# Reshaping a minibinder against a bacterial acetyltransferase

The surface covered on this bacterial acetyltransferase ran from an exposed strand at the end of the target chain, across a largely nonpolar stretch of sheet, to the helices on either side. The 67-residue minibinder paired its first strand with that exposed strand and laid two helices and their connecting loop over the rest.

Target sequence: MIRKFKETDLNSIMKLWLETNISAHDFIDEKYWRSNYEKVREMMPKATIYVYEDNSIKGFTGLSGNYIAGIFVEADSQSKGIGKALLDYIKGINEELILHVL

Starting binder sequence: QKLLVARYSKGTDRWTASDEESEETREARRLFALAFGGGPEALSENAAPNIAPDALEDILEDIKKSQ

The predicted pose of the binder on its target:
């Protein structure tokens, strides 16, 4: 269910990244996200990524060392415990974690 | 309106608020702000990462209890 990212997941991760951001930020022109797609695609493999997979990838989290850079969940799969499951997973395999919140 | 640093320790299984941000953490945050931040303001020094709400609930609850 939760596993480490593979290079073959990159297209799926990028699709989720794009769709999630467009959906979550309806006041931001989707052209912003699309224009940054290639830069983000180059950066994603540089992070340590874990994916939540249930038939397809429904969410992912990216880390740099013990810093949590983000936790993404597919818009249609929100509030189903996927974000919490990703967080619980990385809590189990790291001695310490750092996250920024508002 | 302000950014908090939350730290998790496996030994206590708790999140606590912190005023400290190491240079390594700051660099990682800047490096990945575009990929994991929440919009055009993701490039600013105050950009918050995109964190699924159900993951945030447990973190914020722990911080609230420690205050």
């Amino acid at each position: 269910m939760i596993r480490k990212f593979k290079e073959t997941d990159l297209n799926s991760i990028m699709k989720l990244w794009l769709e999630t951001n467009i959906s979550a930020h309806d006041f931001i022109d989707e052209k912003y996200w699309r224009s940054n797609y290639e830069k983000v695609r180059e950066m994603m493999p540089k992070a340590t990524i874990y994916v939540y997979e249930d038939n397809s990838i429904k969410g992912f989290t990216g880390l740099s060392g013990n810093y949590i850079a983000g936790i993404f969940v597919e818009a249609d799969s929100q509030s189903k415990g996927i974000g919490k499951a990703l967080l619980d997973y990385i809590k189990g395999i790291n001695e310490e974690l750092i996250l920024h919140v508002l | 309106q302000k950014l908090l640093v939350a730290r998790y320790s496996k030994g206590t299984d708790r999140w606590t608020a912190s005023d400290e941000e190491s240079e390594e953490t700051r660099e990682a945050r800047r490096l990945f702000a575009l990929a994991f931040g929440g919009g055009p303001e993701a490039l600013s020094e105050n950009a918050a990462p995109n964190i699924a709400p159900d993951a945030l609930e447990d973190i914020l609850e722990d911080i609230k209890k420690s205050q």

All structures and outcomes here were predicted by computation, and binding was never measured. Mutations always refer to the binder, and each variant was built on and compared with the best design so far.

## Variant 1: A48→E + D58→E

This pair left predicted affinity about the same. E48 touched target L102, as alanine had. In the second helix, the longer E58 kept the salt bridge to target K84 and added one to K91, but remained near the like-charged D88. The starting design was retained.

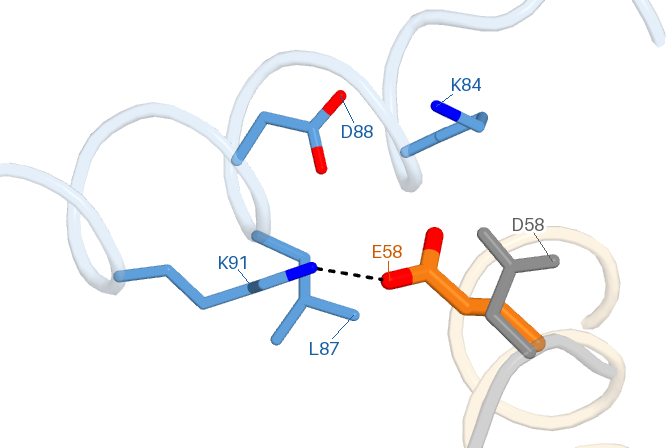
D58→E near target K84, L87, D88 and K91, with the old side chain gray, the new one orange and target residues blue. These views use one predicted model apiece and draw its polar contacts as dashes; the text follows the consensus of the predictions, so the two can differ.

## Variant 2: W15→K + A28→L + R29→Q + I59→W

These mutations were predicted to weaken binding greatly, and no reliable complex emerged. Binder W15 and I59 had shared the target leucines L87 and L99, while A28 and R29 had rested on target Y67. Adding charge and bulk at the leucine patch may have disrupted it, although no mutation was tested alone.

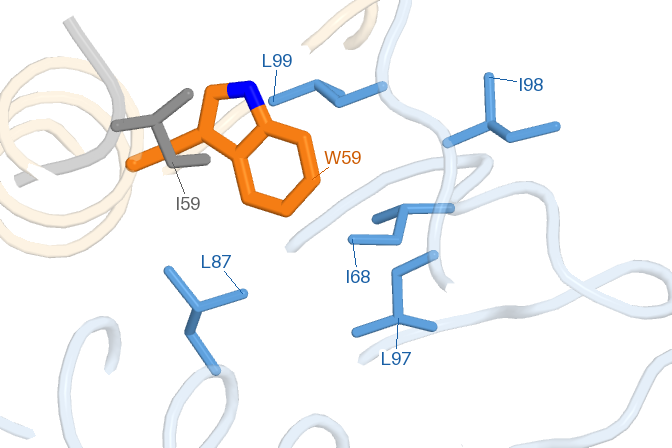
I59→W beside target I68, L87, L97, I98 and L99.

## Variant 3: K2→E + F32→Q

Predicted binding was essentially unchanged. Position 2 only grazed the target with either charge. In the first helix, F32 had lain against target K46, A47 and S64, whereas Q32 met Y67 and A69, suggesting that this site could do without a ring.

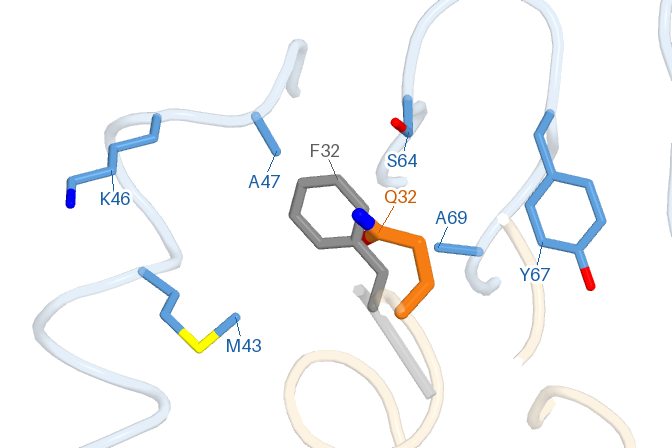
F32→Q among target M43, K46, A47, S64, Y67 and A69.

## Variant 4: K10→M + R29→V + F32→Y + A35→W

The variant performed on a par with the starting design in silico. W35 reached target M44, A47 and G62, but binder F36 lost those same partners, so one ring apparently displaced another. Y32 added target M43 and A69 while leaving K46. M10 gave up a hydrogen bond to target G92, and V29 no longer reached H100.

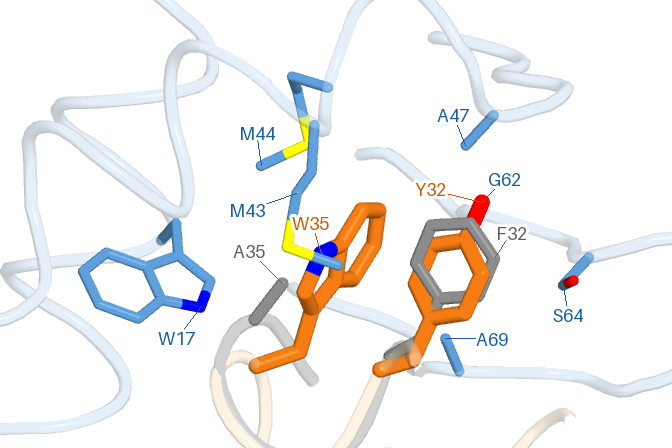
A35→W and F32→Y near target W17, M43, M44, A47, G62, S64 and A69.

## Variant 5: W15→E + F36→L

Predicted affinity was far lower, and the binder could not be placed reliably. W15 had covered target L87, L97 and L99, a poor setting for a carboxylate. F36 had occupied a pocket lined by target M44, F60 and F72, which leucine might underfill. Either change could have been responsible.

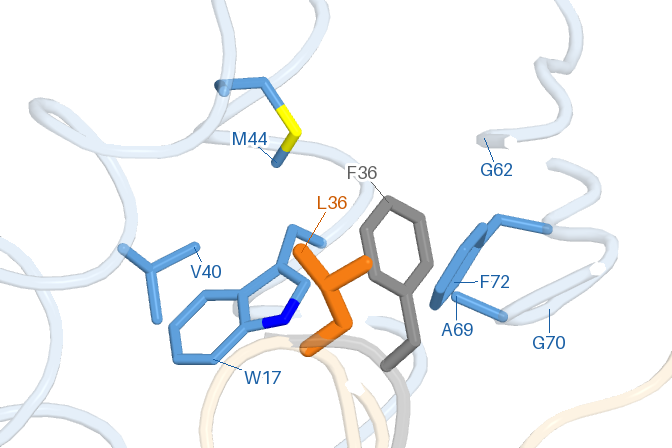
F36→L near target W17, V40, M44, G62, A69, G70 and F72.

## Variant 6: L3→H + F36→W

These changes made little difference to predicted binding. W36 stayed in the pocket, trading target A47 for I49 and T61, so a larger ring seemed to fit. H3 left target L102 and hydrogen-bonded to H100, while binder E21 lost its own bond to that histidine.

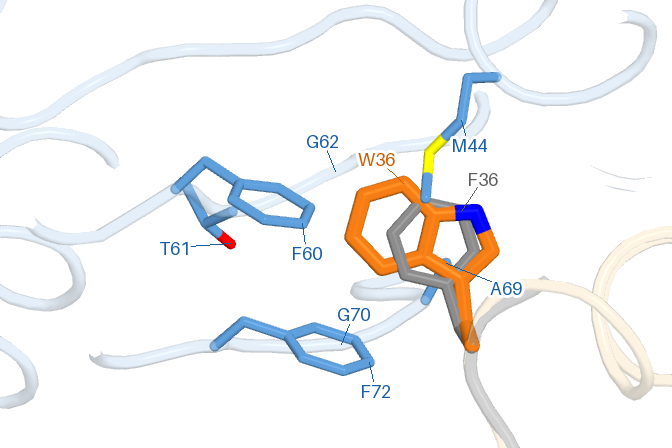
F36→W among target M44, F60, T61, G62, A69, G70 and F72.

## Variant 7: P40→K + A55→R

The pair underperformed in silico. A55 had sat against target G83 and L87, and arginine there brought a positive charge close to target K84, a likely source of repulsion. In the connecting loop, K40 kept proline's contact with target I28 but lost Y32.

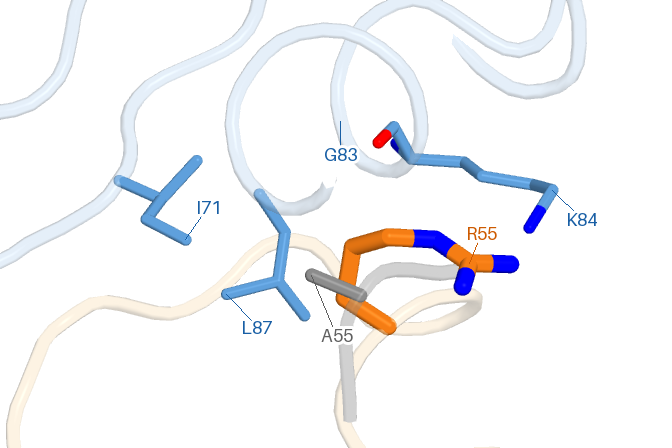
A55→R beside target I71, G83, K84 and L87.

## Variant 8: F36→Y + G39→I

Predicted affinity held about level. Y36 lost target F60, G70 and F72, perhaps because its hydroxyl suited the nonpolar pocket poorly. I39 settled against target H25, F27 and I28, where glycine had made little contact, which may have offset the loss.

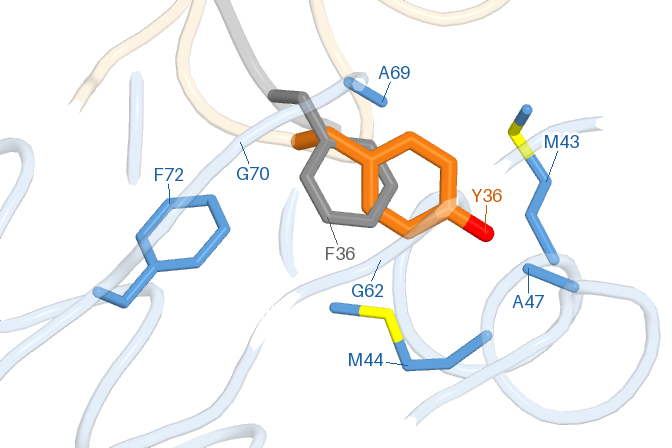
F36→Y near target M43, M44, A47, G62, A69, G70 and F72.

## Variant 9: K2→R + N50→D

No clear change in binding was predicted. R2 remained peripheral. D50 preserved asparagine's backbone bond to target I71 and its contact with F72, and added a hydrogen bond to H25, without evident net benefit.

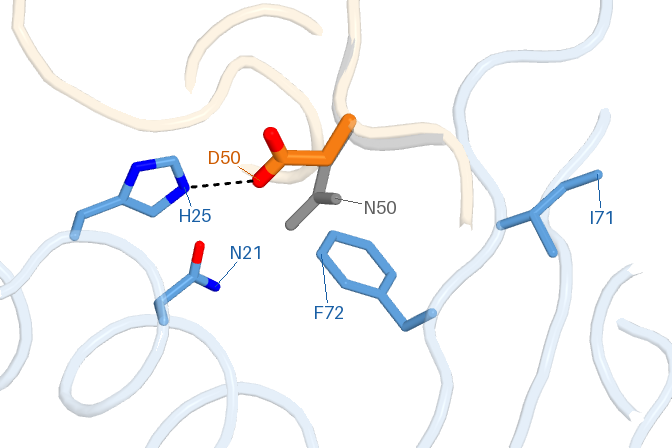
N50→D beside target N21, H25, I71 and F72.

## Variant 10: K2→V + A55→V

This variant roughly matched the starting design in silico. V2 had no lasting target contact. V55 still met target G83 but lost L87, so the larger side chain did not improve packing.

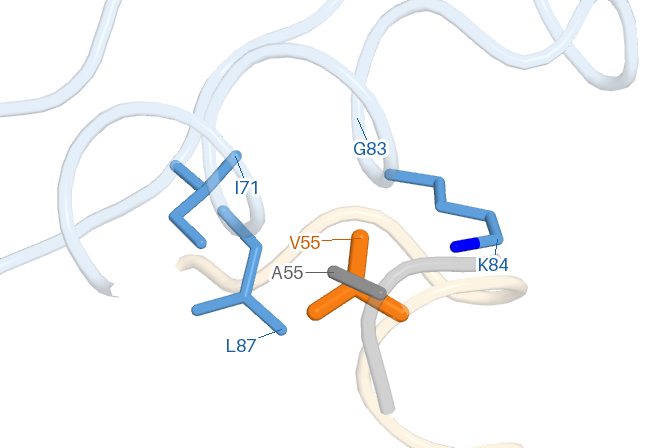
A55→V near target I71, G83, K84 and L87.

## Variant 11: Y8→E + P40→L

Together these were predicted to weaken binding. In the first strand, E8 kept the backbone bond to target L97 but no longer covered that leucine as tyrosine had. L40 lost proline's contacts with target I28 and Y32. Both changes removed nonpolar packing, a plausible cause.

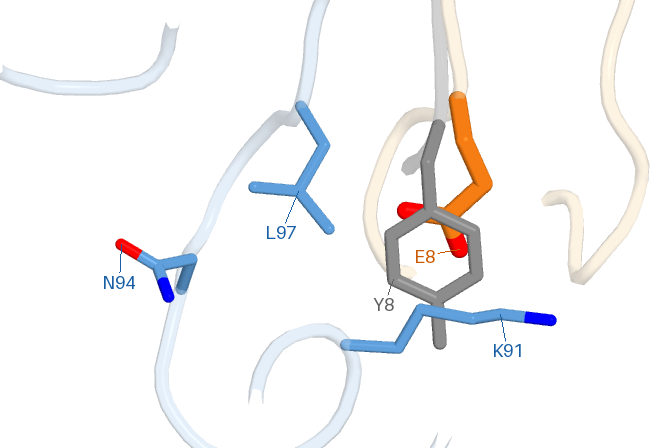
Y8→E beside target K91, N94 and L97.

## Variant 12: V5→I + E21→R

Predicted affinity barely moved. I5 lay against target H100, much as valine had. R21 lost glutamate's hydrogen bond to the same histidine, suggesting that this bond was dispensable. The starting design remained the best design so far.

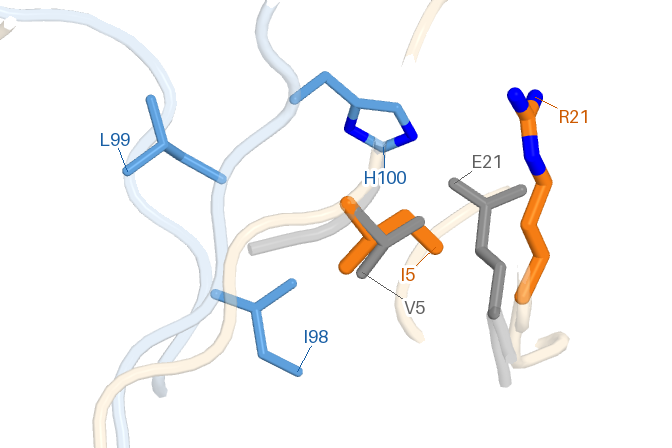
V5→I and E21→R near target I98, L99 and H100.

## Variant 13: L4→M + Y8→W + K10→R + N50→Y

This combination was predicted to strengthen binding. W8 retained target K91 and L97 and extended to E96. Where lysine's side chain had bonded to the backbone of target G92, R10 also engaged the backbones of K91 and N94 and formed a salt bridge with E95. Arginine's several hydrogen-bond donors suit such a helix end, with its exposed carbonyls.

Y50 added packing against target T20 and A24, while M4 preserved the backbone bond to V101. Their separate contributions were unknown, and all four mutations were carried forward.

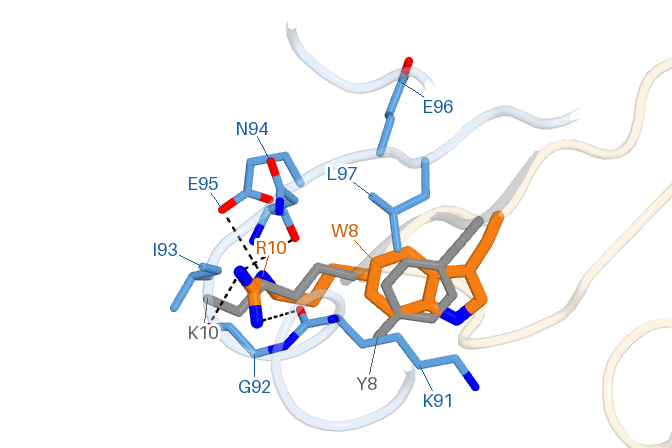
K10→R and Y8→W along target K91, G92, I93, N94, E95, E96 and L97.

## Variant 14: V5→K + W15→Y

Predicted affinity was lower than for variant 13. Y15 hydrogen-bonded to target K91 but lost L97, so the smaller ring may have covered the leucine patch less well. K5 rested on target H100, which valine had only brushed in variant 13. Neither mutation was kept.

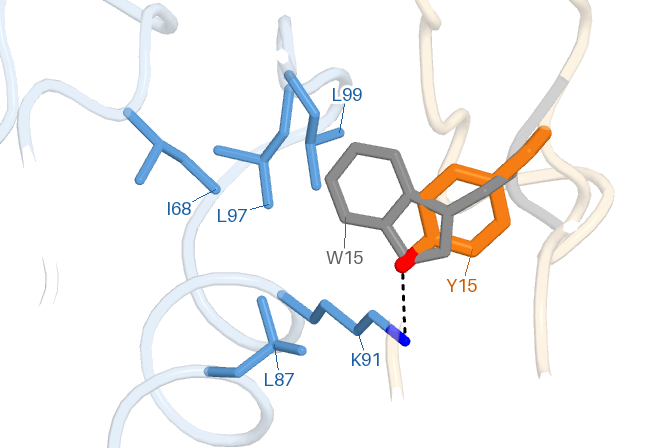
W15→Y among target I68, L87, K91, L97 and L99.

## Variant 15: F32→W + A48→V

The pair outperformed variant 13 in silico. W32 kept phenylalanine's partners, added target M43 and hydrogen-bonded to S64, a bond phenylalanine's ring cannot make. In the loop, V48 added target H100 to alanine's contacts with V101 and L102. Fuller packing at either site could explain the gain, and this became the best design so far.

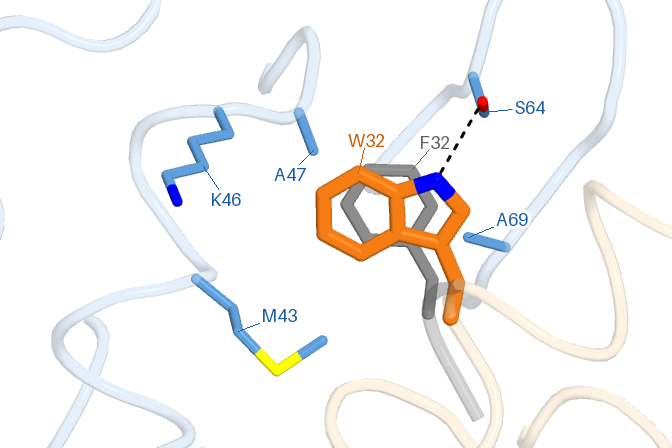
F32→W beside target M43, K46, A47, S64 and A69.

## Variant 16: E23→P + E41→F

Predicted affinity was higher again. Neither glutamate had made lasting target contact. F41 now lay against target L102, a natural nonpolar pairing, and the surrounding loop shifted so that binder L43 met target I28 and Y32. P23, in the first helix, stayed off the interface, so any effect was presumably indirect. Both mutations were carried forward.

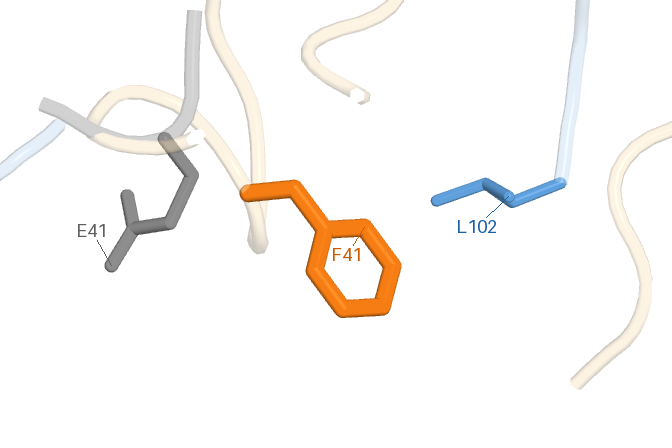
E41→F beside target L102, with the old binder overlaid on the new pose.

## Variant 17: A35→I + A52→T

This variant underperformed variant 16 in silico. I35 kept its backbone bond to target W17 and added V40, while binder W32 lost target M43. Loop residue T52 retained alanine's contacts with target I71 and V73. Crowding at either site was possible, but the contacts gave no clear explanation.

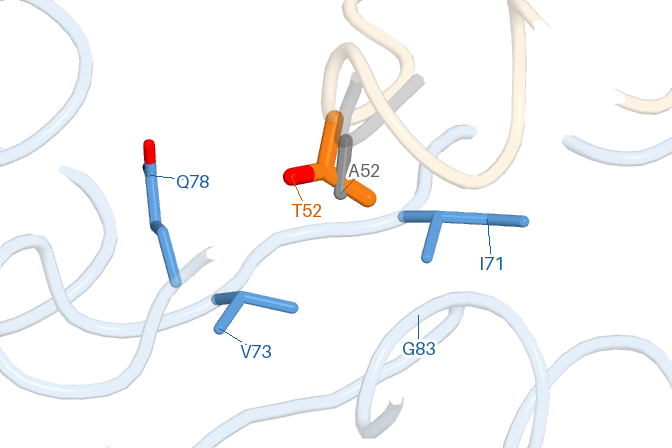
A52→T near target I71, V73, Q78 and G83.

## Variant 18: L3→H + A52→S

Binding was predicted to be much weaker than for variant 16. H3 again exchanged target L102 for a hydrogen bond to H100, and S52 kept alanine's partners, changes that hardly explain so large a drop. Since H3 had been tolerated in variant 6, a hydroxyl beside nonpolar target I71 and V73 was a suspect, consistent with variant 17. However, L3 may have mattered more once binder F41 also touched target L102.

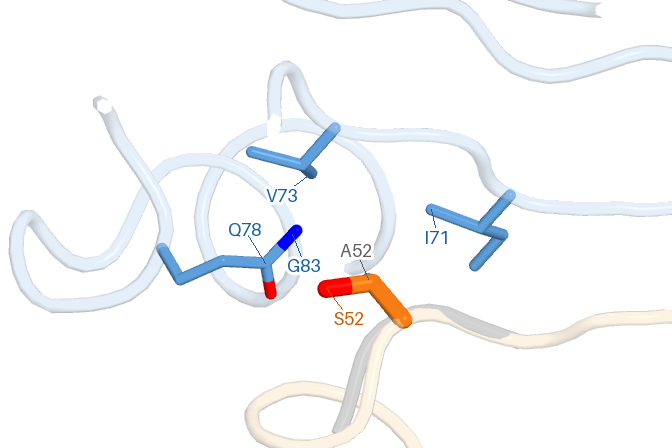
A52→S near target I71, V73, Q78 and G83.

## The final design

Variant 16 was the best overall and far outperformed the starting design in silico, with a confidently modelled interface. It carried L4→M + Y8→W + K10→R + E23→P + F32→W + E41→F + A48→V + N50→Y.

Final binder sequence: QKLMVARWSRGTDRWTASDEESPETREARRLWALAFGGGPFALSENAVPYIAPDALEDILEDIKKSQ

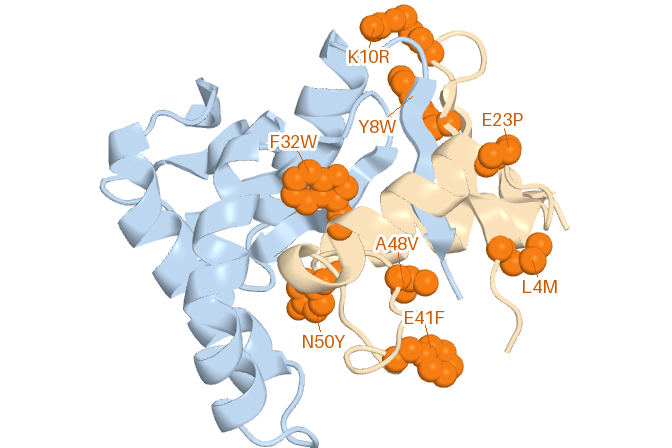
The final complex, with the target pale blue, the binder pale orange and side chains that differ from the start shown as orange spheres.

## What this target wants from a binder

The predictions favored backbone pairing of binder residues 4, 6, 8 and 10 with the target's exposed strand, and of 50 and 52 with target I71. Around this framework they favored tryptophan at 15 over target L97 and L99, and an aromatic ring at 36 in the pocket lined by target M44, F60 and F72.

The improved designs added large aromatics at binder positions 8, 32, 41 and 50, valine at 48, and arginine at 10 against the target's helix end. These arrived in groups, so none was shown to help alone.

The predictions disfavored variants that replaced binder W15 or P40, put a carboxylate at 8, added a hydroxyl at 52, or placed a positive charge at 55 beside target K84, although each had accompanying mutations. Binder position 2 tolerated varied side chains. Overall, the modelled gains went with broader nonpolar and aromatic packing, while an extra salt bridge or hydrogen bond was often not enough.